The target was an MBL fold metallo-hydrolase from Fibrobacter sp.: MMLLTVLKFITGPIQTNTYLVYNENKKSFIVDPSSGCDKLIELIKKESFDVESIVITHAHFDHIMGIPEILNISPNAAIYVNPLEKAMLQNAELNSSVLIGEDFTYQGNTIDLVEGEIAIGSFDVKVFEVPGHSPCGIALYIEKYLFCGDVLFAGSIGRTDFAGGDQRKLIEGIKTKLLTLPENTIVCPGHMGRTTIGREKKTNPFL

The starting design was a 74-residue minibinder: MKELYKVGKEFYKALQKIRQLPLPAQRRLFPRIQTVIGYLIKALKAYKKDKKAYKKYLKEAKKALKELKEAASQ

Here is the predicted structure of the unmutated complex.
């Protein structure tokens, strides 16, 4: 039984929820760092967090642009991303960073983040592959928290009109993989406020 | 492509100003921000494939950006 703390930082040009998840031993991972992580970086240094991993739910520009900032202070952090998202991570047109003049890519090493139960550093997690918003976005389930990027939102779901999008796949993946989780599961989305599986099961108009 | 890039730069400047607002205001503007980026992405995809769709999405992006700027001023 592990005591987890989840902190949210709003980063990047379009208000990405970047999460810092840490345990009692200050082992930690970061979900979806966008650009402008100064407050997160200041906290990491102040509290001496051991950032073991960066987890990328999907590789749109606003979920990945902070990778270099984090690696600058935590150079040994492992980068986890689904293999089908890797092309976007490596291509500024595919991840859409060209639209804001950034031409961002990450060409370094990554570890494949695929469906199943895996260890990411000191944390045992369950990974769901939920395609449809992007080629293969993931939702990361640990204890009572679900980090789902842009798959599921309070009262909504991710857009499916971009490259790799498929609304039918997205809805089916949410229904069969995520809505079966305990109803008190806290949904930590890539944007906007948190919700619960139970609330979305009852009230989400897309599901 | 020159026009799409110009609209993208204007959008980015607007985003930098919005980021200086209190968080509740930023959250309230988020749906409008998503509308702008959505049309910009659609225009980018259409650029070399469908000139009519490109012009339509670019026009919609400009309209959405104007509305975002107006909403951000209040």
């Amino acid at each position: 039984m592990m005591l987890l703390t989840v902190l949210k930082f709003i980063t990047g040009p379009i208000q990405t929820n970047t999460y810092l998840v840490y345990n009692e031993n200050k082992k930690s991972f970061i979900v979806d760092p966008s650009s402008g992580c100064d407050k997160l970086i200041e906290l990491i240094k102040k509290e001496s967090f051991d950032v073991e991993s960066i987890v990328i739910t999907h590789a749109h520009f606003d979920h990945i642009m902070g990778i270099p900032e984090i690696l600058n202070i935590s150079p040994n952090a492992a980068i986890y991303v689904n293999p089908l998202e890797k092309a976007m991570l490596q291509n500024a047109e595919l991840n859409s960073s060209v639209l804001i003049g950034e031409d961002f890519t990450y060409q370094g090493n990554t570890i494949d983040l695929v469906e199943g139960e895996i260890a990411i550093g000191s944390f045992d997690v369950k990974v769901f592959e939920v395609p449809g918003h992007s080629p293969c976005g993931i939702a990361l389930y640990i204890e009572k928290y679900l980090f789902c990027g842009d798959v599921l939102f309070a009262g909504s779901i991710g857009r499916t009109d971009f490259a790799g999008g498929d609304q039918r796949k997205l809805i089916e993946g949410i229904k069969t993989k995520l809505l079966t989780l305990p109803e008190n599961t806290i949904v930590c989305p890539g944007h906007m406020g948190r919700t619960t599986i139970g609330r979305e099961k009852k009230t989400n108009p897309f599901l | 492509m020159k026009e799409l890039y110009k609209v993208g730069k204007e959008f980015y400047k607007a985003l930098q100003k919005i980021r200086q607002l209190p968080l509740p205001a930023q959250r309230r503007l988020f749906p409008r921000i998503q509308t702008v980026i959505g049309y910009l992405i659609k225009a980018l995809k259409a650029y070399k494939k469908d000139k009519k769709a490109y012009k339509k999405y670019l026009k919609e992006a400009k309209k959405a950006l104007k509305e975002l700027k107006e909403a951000a001023s209040q």

The binder presented its first two helices to a site made largely of loops. On the target, this ran from Ile10 to Gln15 and from Val98 to Asp103, and included Arg159, Asp161, Phe162, His191 and Met192. Every structure and binding effect described here was computed, and none was measured.

## Round 1: position 15

The opening replacement was tyrosine in place of Leu15, a residue of the binder's first helix that rested against target Pro13 and Ile14. It was predicted to be strongly deleterious. No reliable bound arrangement emerged, perhaps because a rigid ring could not fit where the branched leucine had sat.

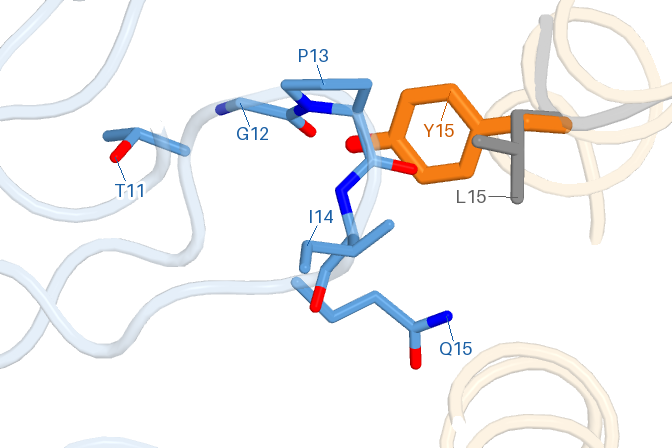
Tyrosine in place of Leu15, overlaid on the earlier pose near target Thr11 to Gln15, with the old side chain gray, the new one orange and target residues blue. These views use one predicted model apiece and draw its polar contacts as dashes; the description keeps to bonds found in a majority of the models.

## Round 2: positions 23 and 38

The binder's second helix received alanine in place of Leu23, which touched target Ile10, and glutamate in place of Gly38, which grazed target Arg159 and Phe162. Predicted affinity fell, and the binder could not be placed with confidence. Lost hydrophobic contact or crowding at the former glycine could have been responsible.

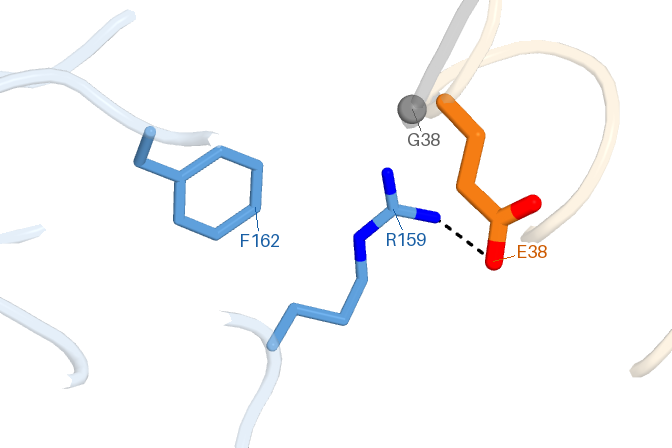
Glutamate in place of Gly38, with target Arg159 and Phe162.

## Round 3: position 12

Next came lysine in place of Tyr12, which lay against target Pro13 and Ile100 and hydrogen-bonded to Glu102. This was a much better predicted binder and became the running best.

The lysine touched Ile100 and formed a salt bridge with Glu102. Elsewhere, binder Gln34 gained a hydrogen bond to target Arg159 and binder Ile37 met target Ile14 and Phe162, while a few other contacts lapsed. Lysine's greasy stem and charged tip suited its neighbours, but the gain might also have come from removing the tyrosine hydroxyl and letting the interface resettle.

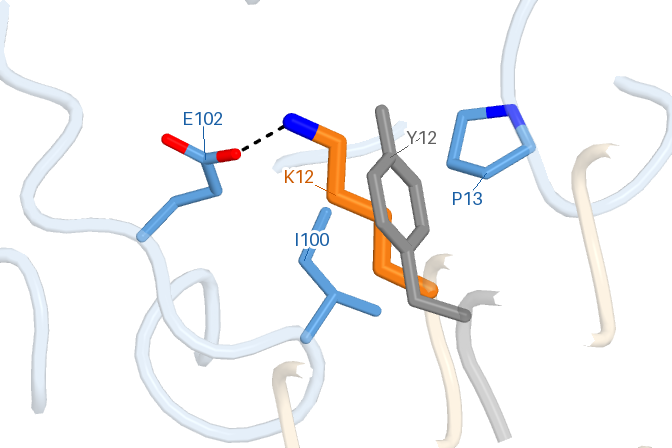
Lysine in place of Tyr12, with target Pro13, Ile100 and Glu102.

## Round 4: position 38

This round put isoleucine in place of Gly38, which now lay just within reach of target Arg159 and Asp161. The replacement was expected to hurt badly.

The isoleucine pressed against target Asp161 and Phe162. Binder Gln26 gained a hydrogen bond to target Gln15, but binder Lys12, Leu15 and Phe30 each lost a contact, and binder Arg27 approached the like-charged target Lys8. Bulk here probably pushed the binder out of position.

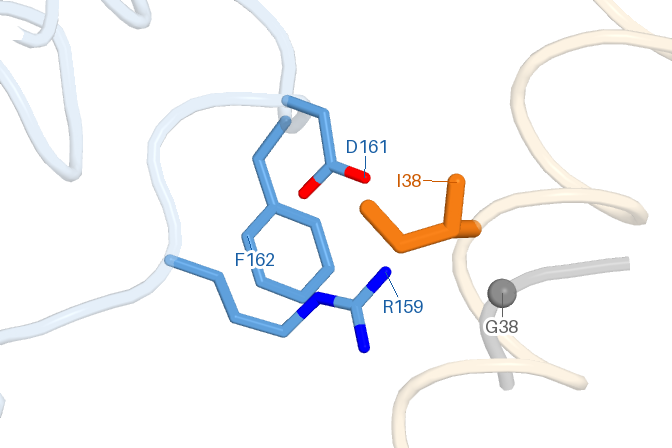
Isoleucine in place of Gly38, with target Arg159, Asp161 and Phe162.

## Round 5: position 37

Leucine was tried in place of Ile37, which contacted target Ile14 and Phe162 from the second helix. The change was predicted to be neutral, so isoleucine stayed. Leucine kept Phe162 and exchanged Ile14 for target Leu99, apparently trading one hydrophobic contact for a comparable one.

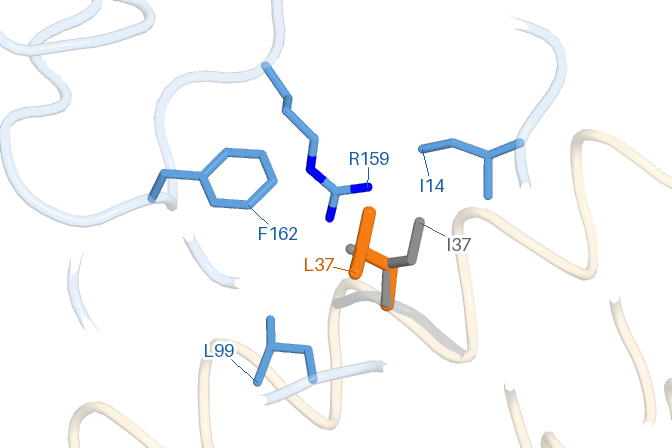
Leucine in place of Ile37, with target Ile14, Leu99, Arg159 and Phe162.

## Round 6: positions 15 and 41

The binder took tryptophan in place of Leu15, still against target Pro13 and Ile14, and glutamine in place of Ile41, which leaned on target Asp161 and Phe162. The result was a far poorer predicted binder with no dependable pose. Tryptophan may have been too large, as suspected for tyrosine, though a polar glutamine beside Phe162 could also have contributed.

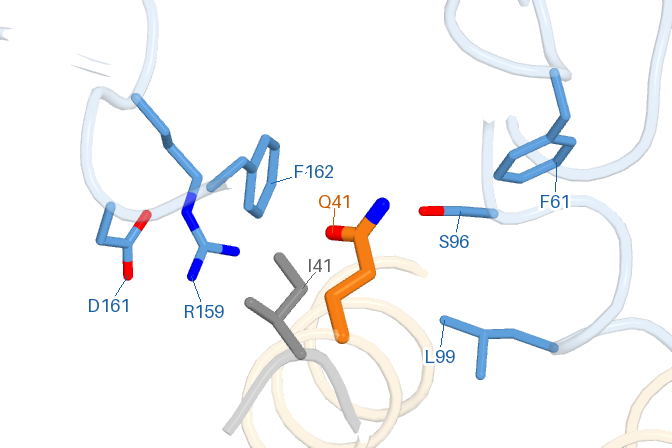
Glutamine in place of Ile41, with target Phe61, Ser96, Leu99, Arg159, Asp161 and Phe162.

## Round 7: position 12

Here the replacement was phenylalanine in place of Lys12, which touched target Ile100 and paired with Glu102. Predicted affinity hardly moved, and lysine was retained.

The ring covered target Pro13, Ile100 and Glu102, and binder Lys9 gained a hydrogen bond to the backbone of target Gly101. The salt bridge therefore seemed dispensable, perhaps offset by these contacts. Since phenylalanine matched lysine, tyrosine's hydroxyl may have been the original liability.

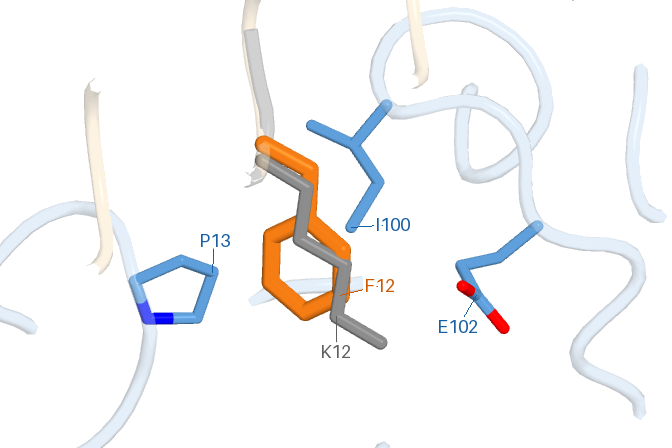
Phenylalanine in place of Lys12, with target Pro13, Ile100 and Glu102.

## Round 8: positions 4 and 46

This round combined phenylalanine in place of Leu4, in the first helix, with methionine in place of Ala46, in the second. Neither old residue held a steady target contact in the running best. Predicted affinity rose sharply, and both replacements were carried forward.

Phe4 settled onto target Val98 and Leu99, whereas Met46 made no lasting contact, and binder Phe30, Ile37 and Leu44 each lost one. An aromatic ring reaching exposed hydrophobic side chains offered a plausible explanation, but neither replacement was tested alone.

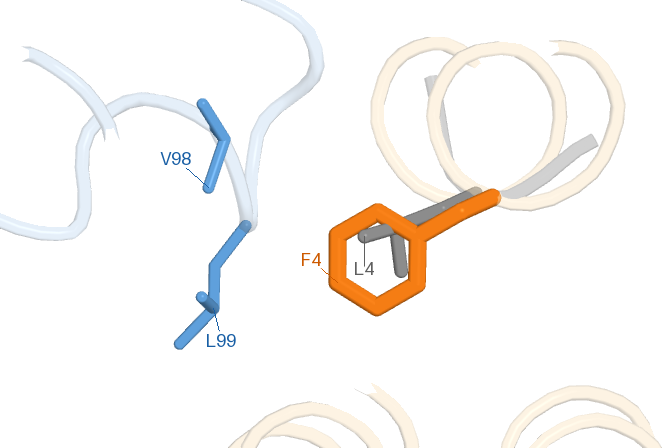
Phenylalanine in place of Leu4, with target Val98 and Leu99.

## Round 9: position 16

The first helix then received leucine in place of Gln16, which had no consistent partner on the target. This was predicted to be beneficial, giving a new running best.

The leucine only brushed target Pro13, while binder Arg19 gained contact with target Ile10. Such small changes did not fully explain the gain, although leucine may have steadied the helix.

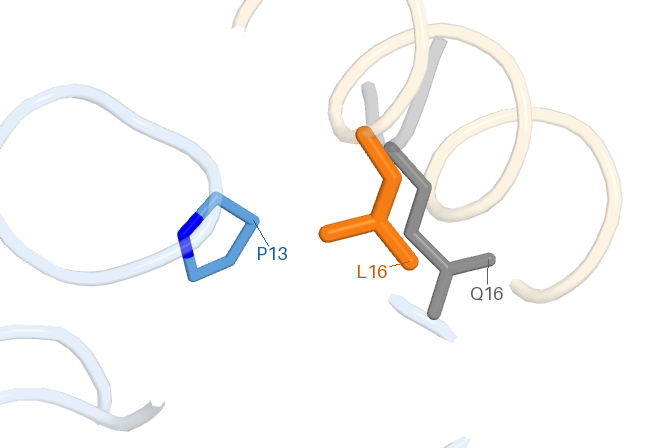
Leucine in place of Gln16, with target Pro13.

## Round 10: position 9

Leucine was introduced in place of Lys9, which lay against target Gly101. The variant was a poorer predicted binder and was set aside.

Leucine still touched Gly101, but binder Leu44 lost target Val98. The contacts gave no clear cause; lysine's charge may have suited a loop that also carried the target's acidic Glu102 and Asp103.

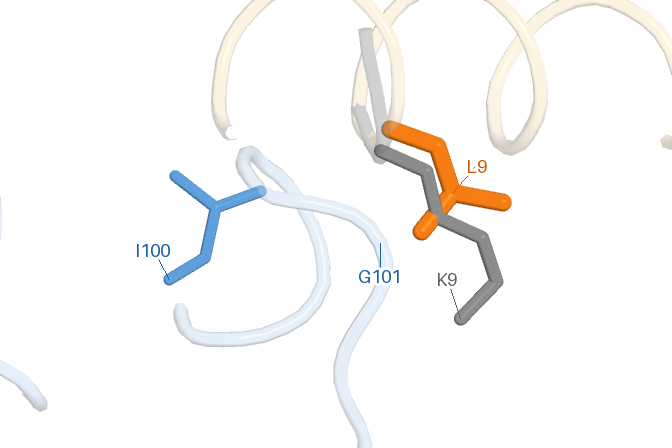
Leucine in place of Lys9, with target Ile100 and Gly101.

## Round 11: positions 9 and 11

The binder received tyrosine in place of Lys9, beside target Gly101, and tyrosine in place of Phe11, which rested on target Ile100. Together they were expected to hurt considerably.

Tyr9 only skimmed Ile100 and Gly101, Tyr11 kept its contact with Ile100, and binder Phe30 regained target Gln15. Losing the lysine again, or bringing a hydroxyl into hydrophobic surroundings at position 11, might have accounted for the drop.

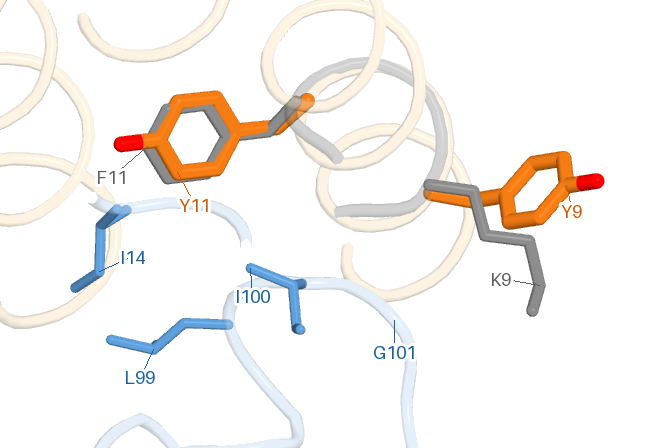
Tyrosine in place of both Phe11 and Lys9, with target Ile14, Leu99, Ile100 and Gly101.

## Round 12: position 15

This round tested methionine in place of Leu15, the binder's contact with target Pro13 and Ile14. Predicted affinity fell steeply.

Methionine kept both contacts and added a backbone hydrogen bond with target Gln15. However, amid other rearrangements, binder Arg19 and Leu23 lost target Ile10, and binder Lys12 no longer rested on target Glu102. Taken with the aromatic variants, this suggested that leucine's particular shape mattered beyond its hydrophobicity.

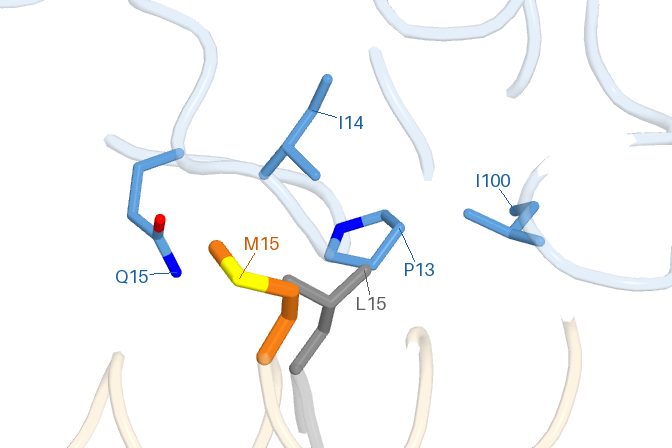
Methionine in place of Leu15, with target Pro13, Ile14, Gln15 and Ile100.

## Round 13: position 30

The second helix took methionine in place of Phe30, which sat against target His191 and Met192. The predicted effect was neutral, leaving the running best unchanged. Methionine touched target Gln15 instead, suggesting that this position could use either neighbouring surface.

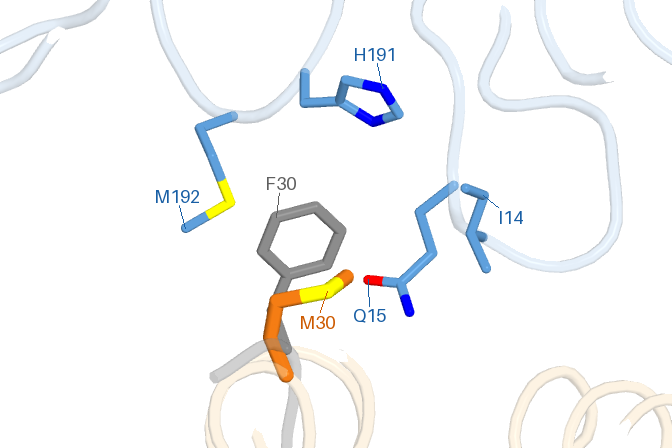
Methionine in place of Phe30, with target Ile14, Gln15, His191 and Met192.

## Round 14: position 11

Valine was placed in the first helix in place of Phe11, whose ring met target Ile100. This was predicted to be highly deleterious.

Valine lost Ile100 and scarcely reached target Leu99. It was probably too short to fill the space, and its branching near the backbone is also less favourable in a helix.

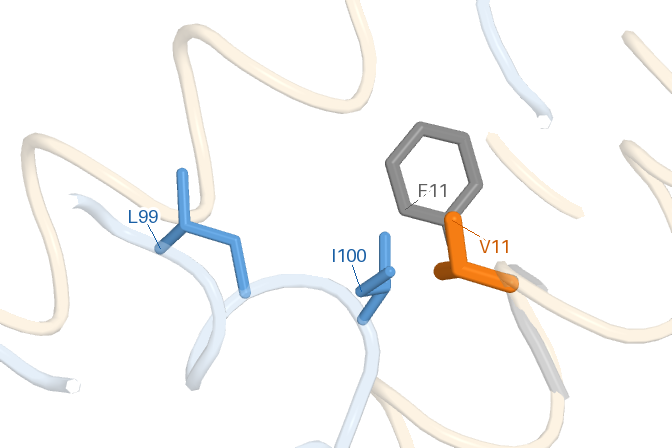
Valine in place of Phe11, with target Leu99 and Ile100.

## Round 15: position 34

The binder received asparagine in place of Gln34, which hydrogen-bonded to target Arg159, including through the backbone. It was expected neither to help nor to hurt, and glutamine remained. The shorter amide preserved that bonding, which probably explained the tolerance, and binder Phe30 picked up target Gln15.

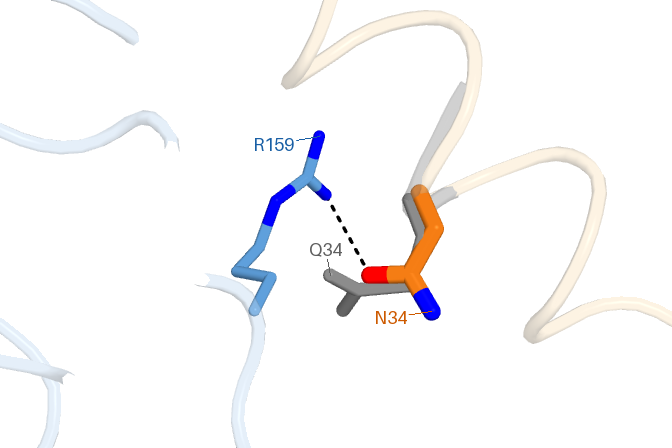
Asparagine in place of Gln34, with target Arg159.

## The overall best

The design from round 9 finished as the best, with Phe4, Lys12, Leu16 and Met46 as its replacements. It was a far better predicted binder than the start, with a confidently modelled interface.

Its sequence was: MKEFYKVGKEFKKALLKIRQLPLPAQRRLFPRIQTVIGYLIKALKMYKKDKKAYKKYLKEAKKALKELKEAASQ

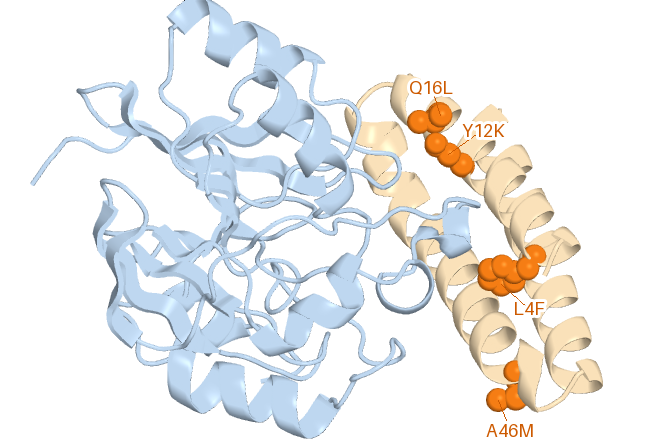
The final complex, with the target pale blue, the binder pale orange and side chains differing from the start as orange spheres.

## What the target wanted

The predictions favored hydrophobic cover for target Val98, Leu99 and Ile100, supplied by binder Phe4, Phe11, Leu40 and Leu44, although Phe4 was only tested alongside Met46. Against target Pro13 and Ile14 they favored leucine at binder position 15, with a second leucine nearby at 16. Along the target's acidic loop they preferred lysine at binder position 9 and lysine or phenylalanine at 12.

In the second helix, the predictions favored glycine at 38 and accepted isoleucine or leucine at 37, phenylalanine or methionine at 30, and either amide at 34 facing target Arg159. Binder Leu23 on target Ile10 and binder Ile41 on target Phe162 were never changed alone. Untested hydrogen bonds ran from binder Tyr5 to target Asp103, and from binder Arg19 and Lys45 to the target backbone.

The changes to avoid, by these predictions, were aromatics or methionine at 15, bulk at 38, a short side chain at 11, leucine at 9 and tyrosine at 12.